# Mutations in a nanobody designed against a Cas6 domain protein

The target was the CRISPR-associated protein Cas6 C-terminal domain-containing protein from Propionibacterium.

Target sequence: MPDRSRGVASRRVAAIRWELRTRRPYPAWAGILATDRLRHLVVSGLDESTDPEDFLLTGHGAGPLTEHRFGYHAHAHWLWIEDDEQHVVGLALWCRPGLAAPQRDRVLSVRRLSRPDFNDAGFQPGDLSISGVGSAADALPELGSGLVSTAWASAVPYLLTLHTKRSRQWEDVVAQDVQRYLDHYYGVGAVRLITLQFGRAASNYRTSRWDPADSPSEAVWIERMEVDVPLTGPVCLGRHSHFGFGRFVPLADGLVTDPGLP

Starting nanobody, numbered sequentially along the chain: QVQLVESGGGLVQPGGSLRLSCAASGITSSSFFSGWYRQAPGKQRELVARSYKKRLPVYADSVKGRFTISRDNDKSTVYLQMNSLKPEDTAVYYCNILVYLRSQGVAEESWGQGTQVTVSS

Structure prediction before any mutation:
Amino acid sequence: MPDRSRGVASRRVAAIRWELRTRRPYPAWAGILATDRLRHLVVSGLDESTDPEDFLLTGHGAGPLTEHRFGYHAHAHWLWIEDDEQHVVGLALWCRPGLAAPQRDRVLSVRRLSRPDFNDAGFQPGDLSISGVGSAADALPELGSGLVSTAWASAVPYLLTLHTKRSRQWEDVVAQDVQRYLDHYYGVGAVRLITLQFGRAASNYRTSRWDPADSPSEAVWIERMEVDVPLTGPVCLGRHSHFGFGRFVPLADGLVTDPGLP
Amino acid sequence: QVQLVESGGGLVQPGGSLRLSCAASGITSSSFFSGWYRQAPGKQRELVARSYKKRLPVYADSVKGRFTISRDNDKSTVYLQMNSLKPEDTAVYYCNILVYLRSQGVAEESWGQGTQVTVSS
């Protein structure tokens, strides 16, 4: 570490993981309600902030300043973690540049996923206990964090931003949408989509946040996304990727290992 | 290691029915995507049907209403019931399973060797 004088107080935290305990099982199809609520609980009171570090939490009002200092789409991802029974059992924050100590401590102070003042059948309030703090690789292994791969599969539906008719051009629209988000996250021309295998998601996932102006999105399950350069997890793409949708995990056959890899 | 063996293919007349089976071994969880793909000579492989736990299956438009995917978790077997078969359904049919290893943050895809379905008079 080139500047030890900044010590522990200057170390940035890229990932925070909570275990979520609810009275009844929390259905994964309602996961976006939990992540949107978690974000709200953290960012409440920051609406008027001019601190660039707070923009990593809010994502609003940060545009050119955040992009100049931290890179594109650097603000926090609010993610849900589900088990094999499709229940939400954890929540996570992932923020690629990492959070400075004041913002980290604000996030760590959230100890309960409290019910907002509205009726939504899927949402389950519950207790939050910190179970991981540090790098994404250390705190969020469920996201494939730190793993490097050219092949990826969605672990949660990918949501489209482009409107499409259900027609013969559907495949091209989805590939274009995915390529657009690869460009947004990694830079234009940095990552090229090679292969995309997907199907419509015949699921009842709630795809909109609490905001009534947020329209439902079309969803696909991406069985295989191959790219021309290896990506390092986490990989989150598509509409509402900062709220848990479009989260990918590496496919085992695409993993890049040490130099001994054939 | 998940290993898949397809069976149930064969020669059938137009309008006939076949039931494909995909026996899976090495699966330690019921949490997996399962699907059937087909590939006719000179064409790209295409999705026929896909299923995941309690979600409604997804079908290709060309087979919707005629084909039904199902599974028996006790036998670790995935089925494709094919009714009202047409000559254009002639292809090698492949079983595919995608298993999520959630604690490791990785998914594993497995393919069977394929079973031939031929629909001709």

All structures and outcomes below came from computational prediction, and none was confirmed by experiment.

## Trial 1: K54G + V99L

Binder residues K54, in CDR2, and V99, in CDR3, had no persistent contact with the target in the starting design. Replacing them with glycine and leucine was predicted to improve binding, and both mutations were carried forward. Neither new residue engaged the target, so the contacts did not explain the gain. An indirect effect on loop shape was possible, but could not be assigned to either mutation.

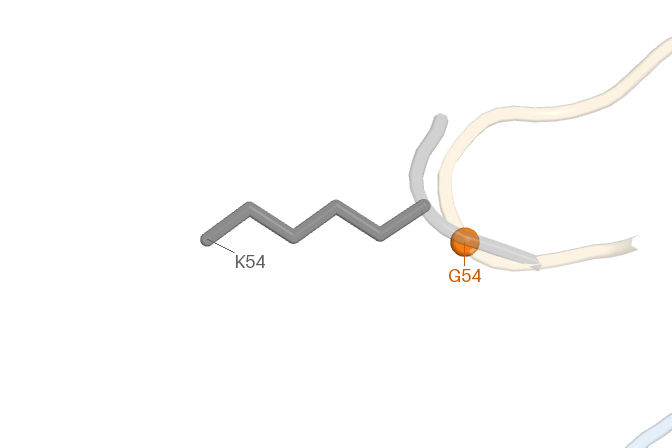
K54G, with the old side chain in gray and the new residue in orange; target residues, blue in the close-ups, are too distant to appear here. The close-ups each come from a single predicted structure, whose polar contacts are dashed; the text goes by what most predictions agree on, which may be fewer bonds.

## Trial 2: R55G

In the best design so far, the binder's R55 in CDR2 only grazed target residues A202, S203 and W221. Predicted affinity was higher with glycine here, and R55G was kept.

G55 merely brushed target N204, but the binder's Y52 now lay against target G199, A201 and W221. Meanwhile, binder R50 lost its packing against target E223, and binder K53 lost a salt bridge to target E85. Removing a long side chain and freeing the backbone may have let CDR2 settle with its tyrosine against the target.

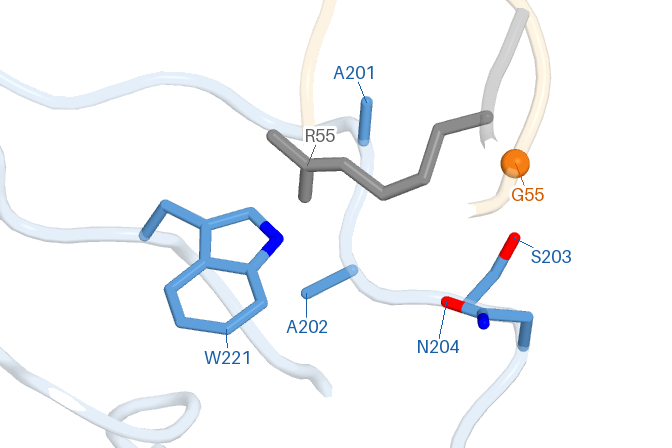
R55G beside target residues A201, A202, S203, N204 and W221.

## Trial 3: Y52R

The binder's Y52, in CDR2, rested against target G199, A201, W221 and E223 and formed a hydrogen bond with E223. Changing it to arginine was predicted to be deleterious, and the tyrosine stayed.

R52 retained only the contact with W221. Binder R50 and K53 recovered the interactions lost in trial 2, without making up the difference. A flexible, charged chain probably covered the shallow surface over the target's glycine and alanine less well than a flat ring.

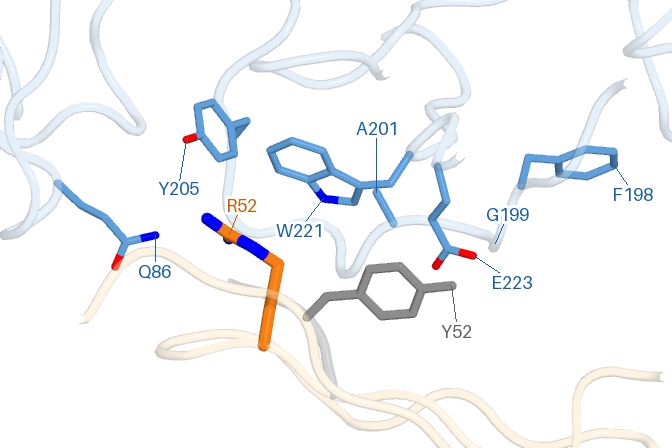
Y52R among target residues G199, A201, W221 and E223.

## Trial 4: S31I + Y52R

The same arginine substitution was combined with isoleucine at CDR1 position 31, where the binder's serine lay against target D84. The pair was predicted to impair binding severely and was discarded.

I31 lost touch with D84. R52 formed a salt bridge with target E223 but reproduced none of the tyrosine's packing. Since the outcome was poorer than with Y52R alone, S31I probably added to the damage, perhaps because a branched hydrocarbon was a poor neighbor for an aspartate.

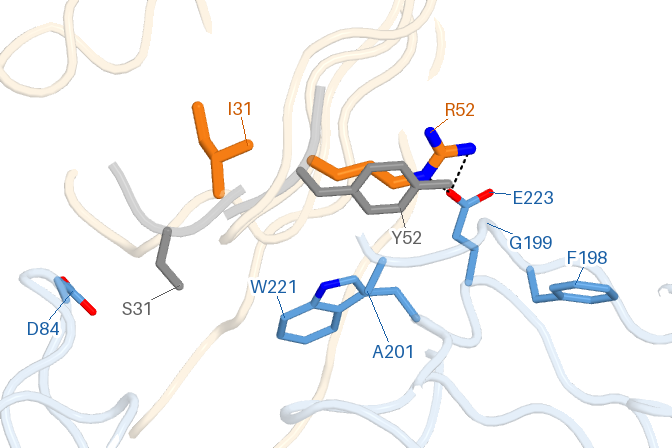
S31I + Y52R with target residues D84, G199, A201, W221 and E223.

## Trial 5: Y52M

Methionine next replaced the binder's Y52, which spanned the target strands from G199 and A201 to W221 and E223. Predicted affinity was much lower, and the mutation was not retained.

M52 reached only W221. New contacts elsewhere, including a hydrogen bond from binder framework residue Y37 to target E223, did not compensate. Hydrophobicity alone seemed insufficient at position 52, as methionine offered neither a ring nor a hydroxyl.

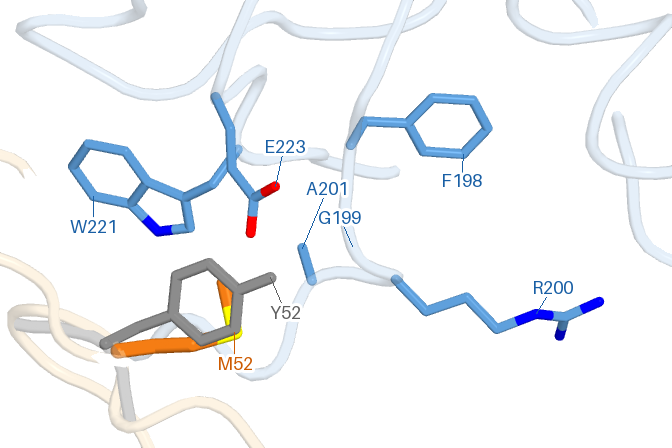
Y52M near target residues G199, A201, W221 and E223.

## Trial 6: V58I + L98F

The binder's V58, in CDR2, touched target A201, and its L98, in CDR3, touched target E223. Enlarging both was expected to hurt considerably, so neither change was adopted.

I58 kept A201 and added target R200, while F98 kept E223 and added target L251. These broader contacts did not account for the loss. One or both side chains may have been too bulky, but the trial could not distinguish them.

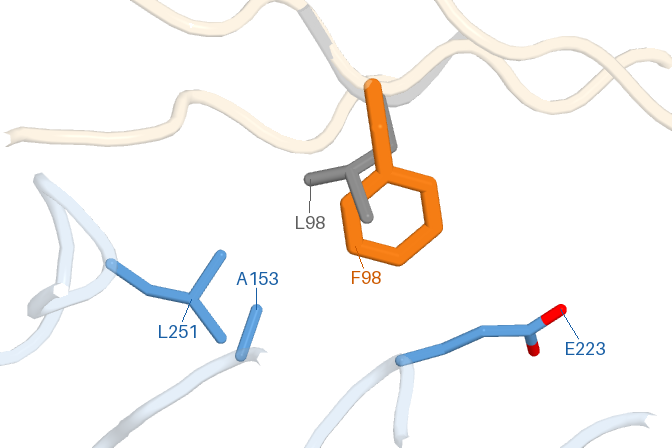
L98F with target residues A153, E223 and L251.

## Trial 7: L98I

This trial changed only the binder's L98, which lay against target E223, to its isomer isoleucine. The swap was predicted to be harmful, and leucine remained.

I98 still touched E223, and binder R50 gained packing against the same residue, so no lost contact explained the result. The position may have been sensitive to shape, since isoleucine branches closer to the backbone than leucine does.

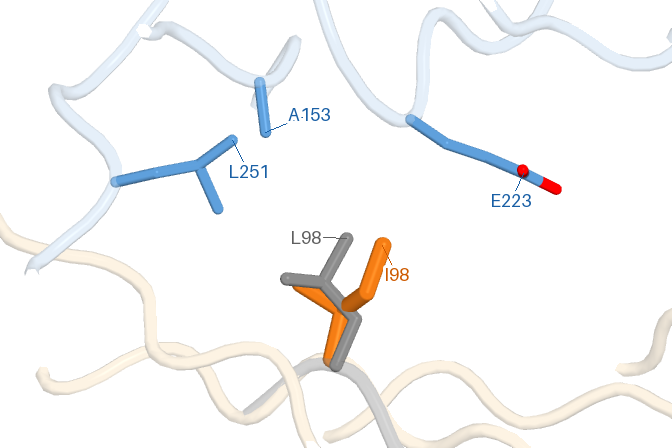
L98I alongside target residues A153, E223 and L251.

## Trial 8: Y52G + Y100W

Two binder tyrosines were replaced together. Y52 covered the target patch around W221, while Y100, in CDR3, contacted target S154, A155 and V249 and hydrogen-bonded to the S154 backbone. The combination was predicted to be strongly deleterious and was dropped.

G52 had no lasting hold on the target. W100 stayed against S154 and A155 but lost V249 and the hydrogen bond. Stripping away the side chain at 52 could have explained much of the loss, although the tryptophan's share was not isolated.

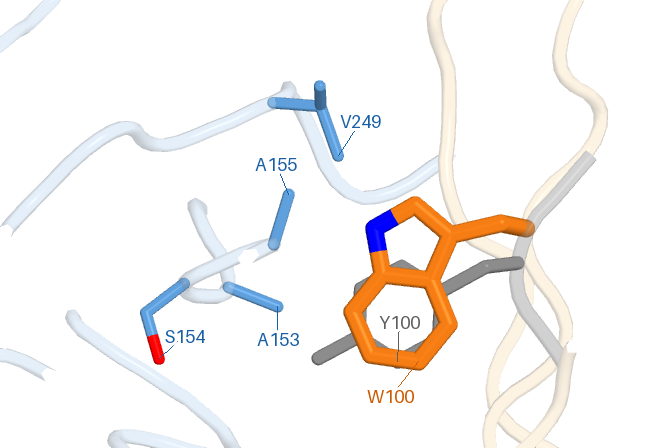
Y100W next to target residues A153, S154, A155 and V249.

## Trial 9: R50P + L98I

Both of these binder positions met target E223, R50 in CDR2 through a salt bridge and L98 through packing. With proline and isoleucine in their places, predicted affinity was far lower, and the best design so far was unchanged.

The nanobody shifted on the target. I98 still reached E223, but P50 disengaged, and binder Y52 lost both its hydrogen bond and its packing with E223. Because L98I alone had cost less, R50P probably contributed, by removing the positive charge, distorting the backbone, or both.

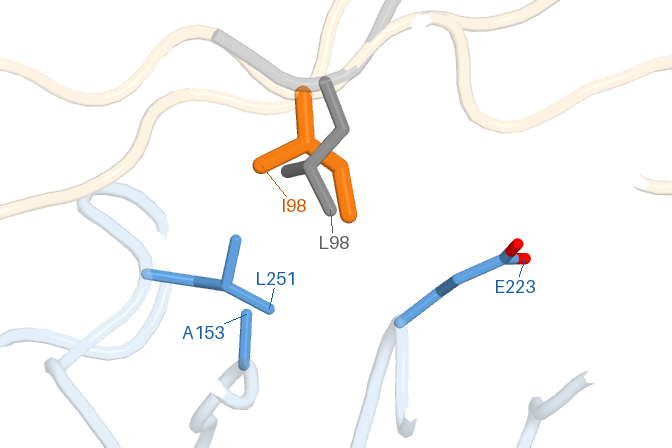
L98I and the nearby target residues A153, E223 and L251.

## Trial 10: G54Y + L98T

The binder's G54 made only glancing contact with target Q86 and N204, whereas its L98 sat against target E223. Introducing tyrosine and threonine was predicted to impair binding, and the pair was set aside.

Y54 lay against target Q86 and Y205 and hydrogen-bonded to the Q86 backbone. T98 lost E223 and only skimmed target L251. The shorter side chain at 98 may have cost more than the tyrosine gained, though neither mutation was tested alone.

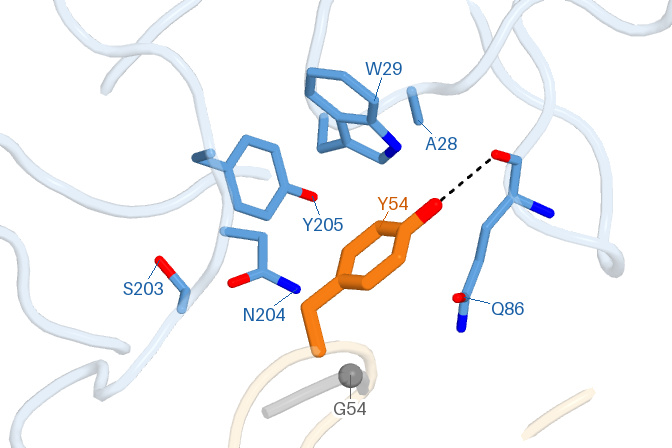
G54Y with target residues W29, Q86, N204 and Y205.

## Trial 11: Y52T + R102K

The binder's R102, in CDR3, lay along the acidic target stretch E82, D83 and D84, forming salt bridges with E82 and D84 despite the like charge of target R247 nearby. It became lysine, while binder Y52, on the W221 patch, became threonine. Together they were predicted to be very harmful and were not kept.

T52 no longer engaged the target. K102 preserved the charge but held only a hydrogen bond to the D83 backbone. Either loss could have mattered, although the single substitutions at 52 made the missing tyrosine a likely contributor.

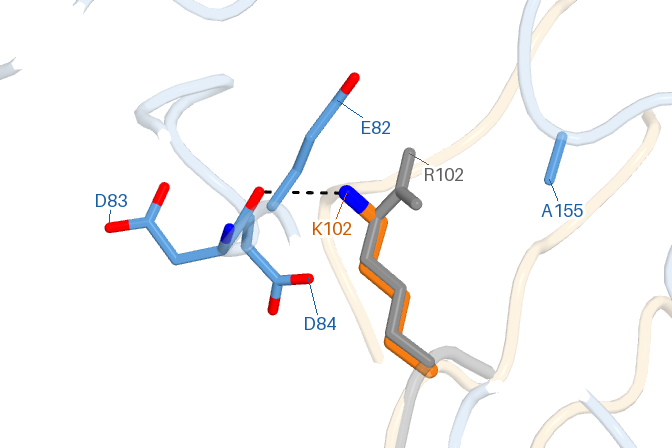
R102K facing target residues E82, D83, D84 and A155.

## Trial 12: Y52W

Tryptophan placed a larger aromatic group where the binder's Y52 met target G199, A201, W221 and E223. This was expected to hurt badly, and tyrosine was again retained.

Like methionine, W52 touched only W221, and the hydrogen bond to E223 disappeared. Aromatic character was apparently not enough. The site seemed to need tyrosine's particular dimensions and hydroxyl placement.

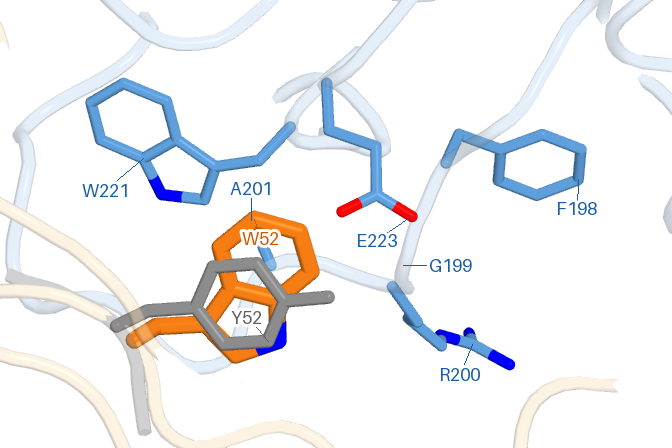
Y52W amid target residues G199, A201, W221 and E223.

## Trial 13: V58A + Y100I

Smaller residues replaced the binder's V58, against target A201, and Y100, against target S154, A155 and V249. Predicted affinity was lower, and neither mutation was carried forward.

A58 still touched A201, but I100 only grazed V249 and could not hydrogen-bond to S154 as the tyrosine had. Binder Y52 also lost contact with target G199 and E223. Both tyrosine sites therefore loosened, a plausible cause that could not be traced to one mutation.

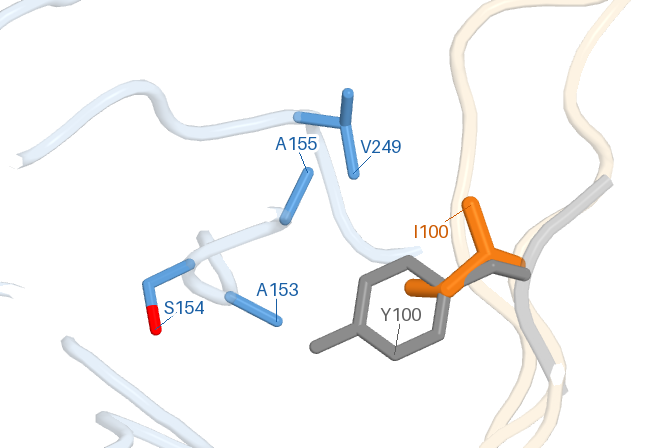
Y100I opposite target residues A153, S154, A155 and V249.

## Trial 14: G54K + R102H

Lysine was restored at binder position 54, where glycine brushed target Q86 and N204, and histidine replaced binder R102, the salt-bridge partner of target E82 and D84. The pair was predicted to be roughly neutral, so the best design so far stood.

K54 lay against target W29, Q86 and N204. H102 stayed beside E82 and D84 without salt bridges, but also without the close charge repulsion from target R247. Gains and losses may have cancelled, or both positions may have tolerated these residues.

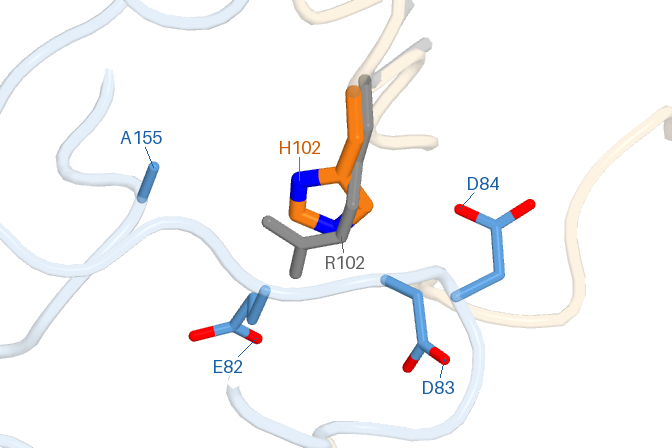
R102H by target residues E82, D83, D84 and A155.

## Trial 15: T28I + F32L

Neither T28 nor F32, both in the binder's CDR1, was in sustained contact with the target. Their replacement with isoleucine and leucine was predicted to be beneficial, and both were kept.

I28 remained out of contact, while L32 settled against target A155. Binder S29 gained a hydrogen bond to the backbone of target D84, and binder Y100 gained one to target R247. CDR1 may have seated more closely, although the two mutations' contributions could not be separated.

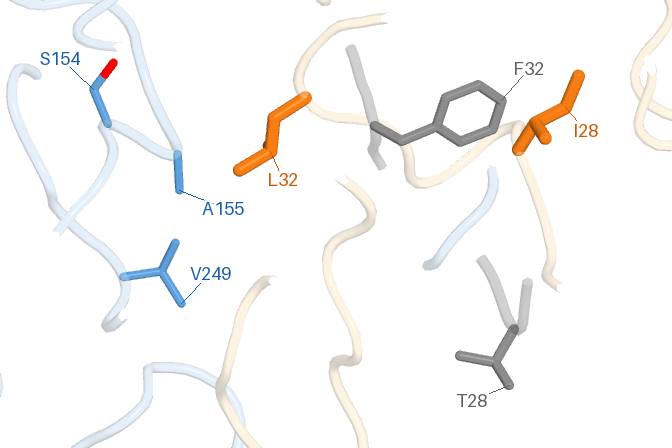
T28I + F32L near target residues S154, A155 and V249, with the previous binder superimposed on the new pose.

## Final design

The best design overall carried T28I + F32L + K54G + R55G + V99L. Its predicted affinity was much higher than that of the starting nanobody, and its interface was modelled with confidence.

Final sequence: QVQLVESGGGLVQPGGSLRLSCAASGIISSSLFSGWYRQAPGKQRELVARSYKGGLPVYADSVKGRFTISRDNDKSTVYLQMNSLKPEDTAVYYCNILLYLRSQGVAEESWGQGTQVTVSS

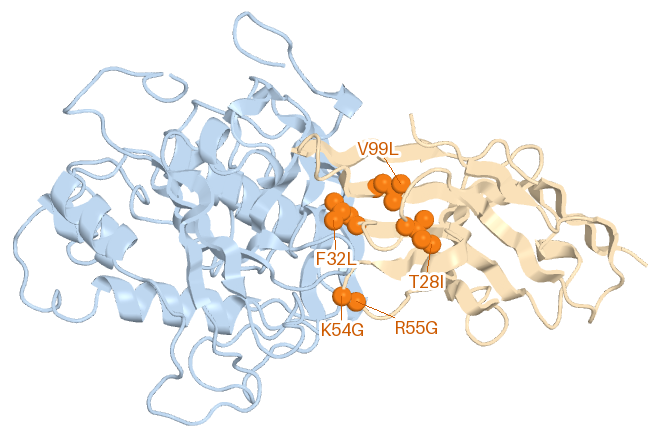
The final complex, with the target in pale blue, the binder in pale orange and side chains differing from the start as orange spheres.

## What the predictions favored

The clearest preference was for tyrosine at binder position 52, covering target G199 and W221 and hydrogen-bonding to E223. Binder R50 supplied a salt bridge to the same glutamate. Glycine at 55 appeared to help this arrangement, and in the final model binder G54 and L56 formed backbone hydrogen bonds with target N204 and A202, while V58 rested on A201.

In CDR3, the predictions favored leucine at 98, finally beside target L251, and, less certainly, tyrosine at 100, against target A155 and V249. The backbone of binder A107 paired with target P250 and A252. The acidic target stretch from E82 to D84 was met by binder K53, R102 and small CDR1 serines, although histidine at 102 was tolerated alongside G54K. Leucine at binder position 32 added contact with target A155.

The predictions argued against every tested replacement of Y52, against isoleucine at 98, and probably against proline at 50 and isoleucine at 31. Larger side chains and extra contacts did not reliably help, and the accepted mutations all fell at positions that had barely engaged the target just beforehand.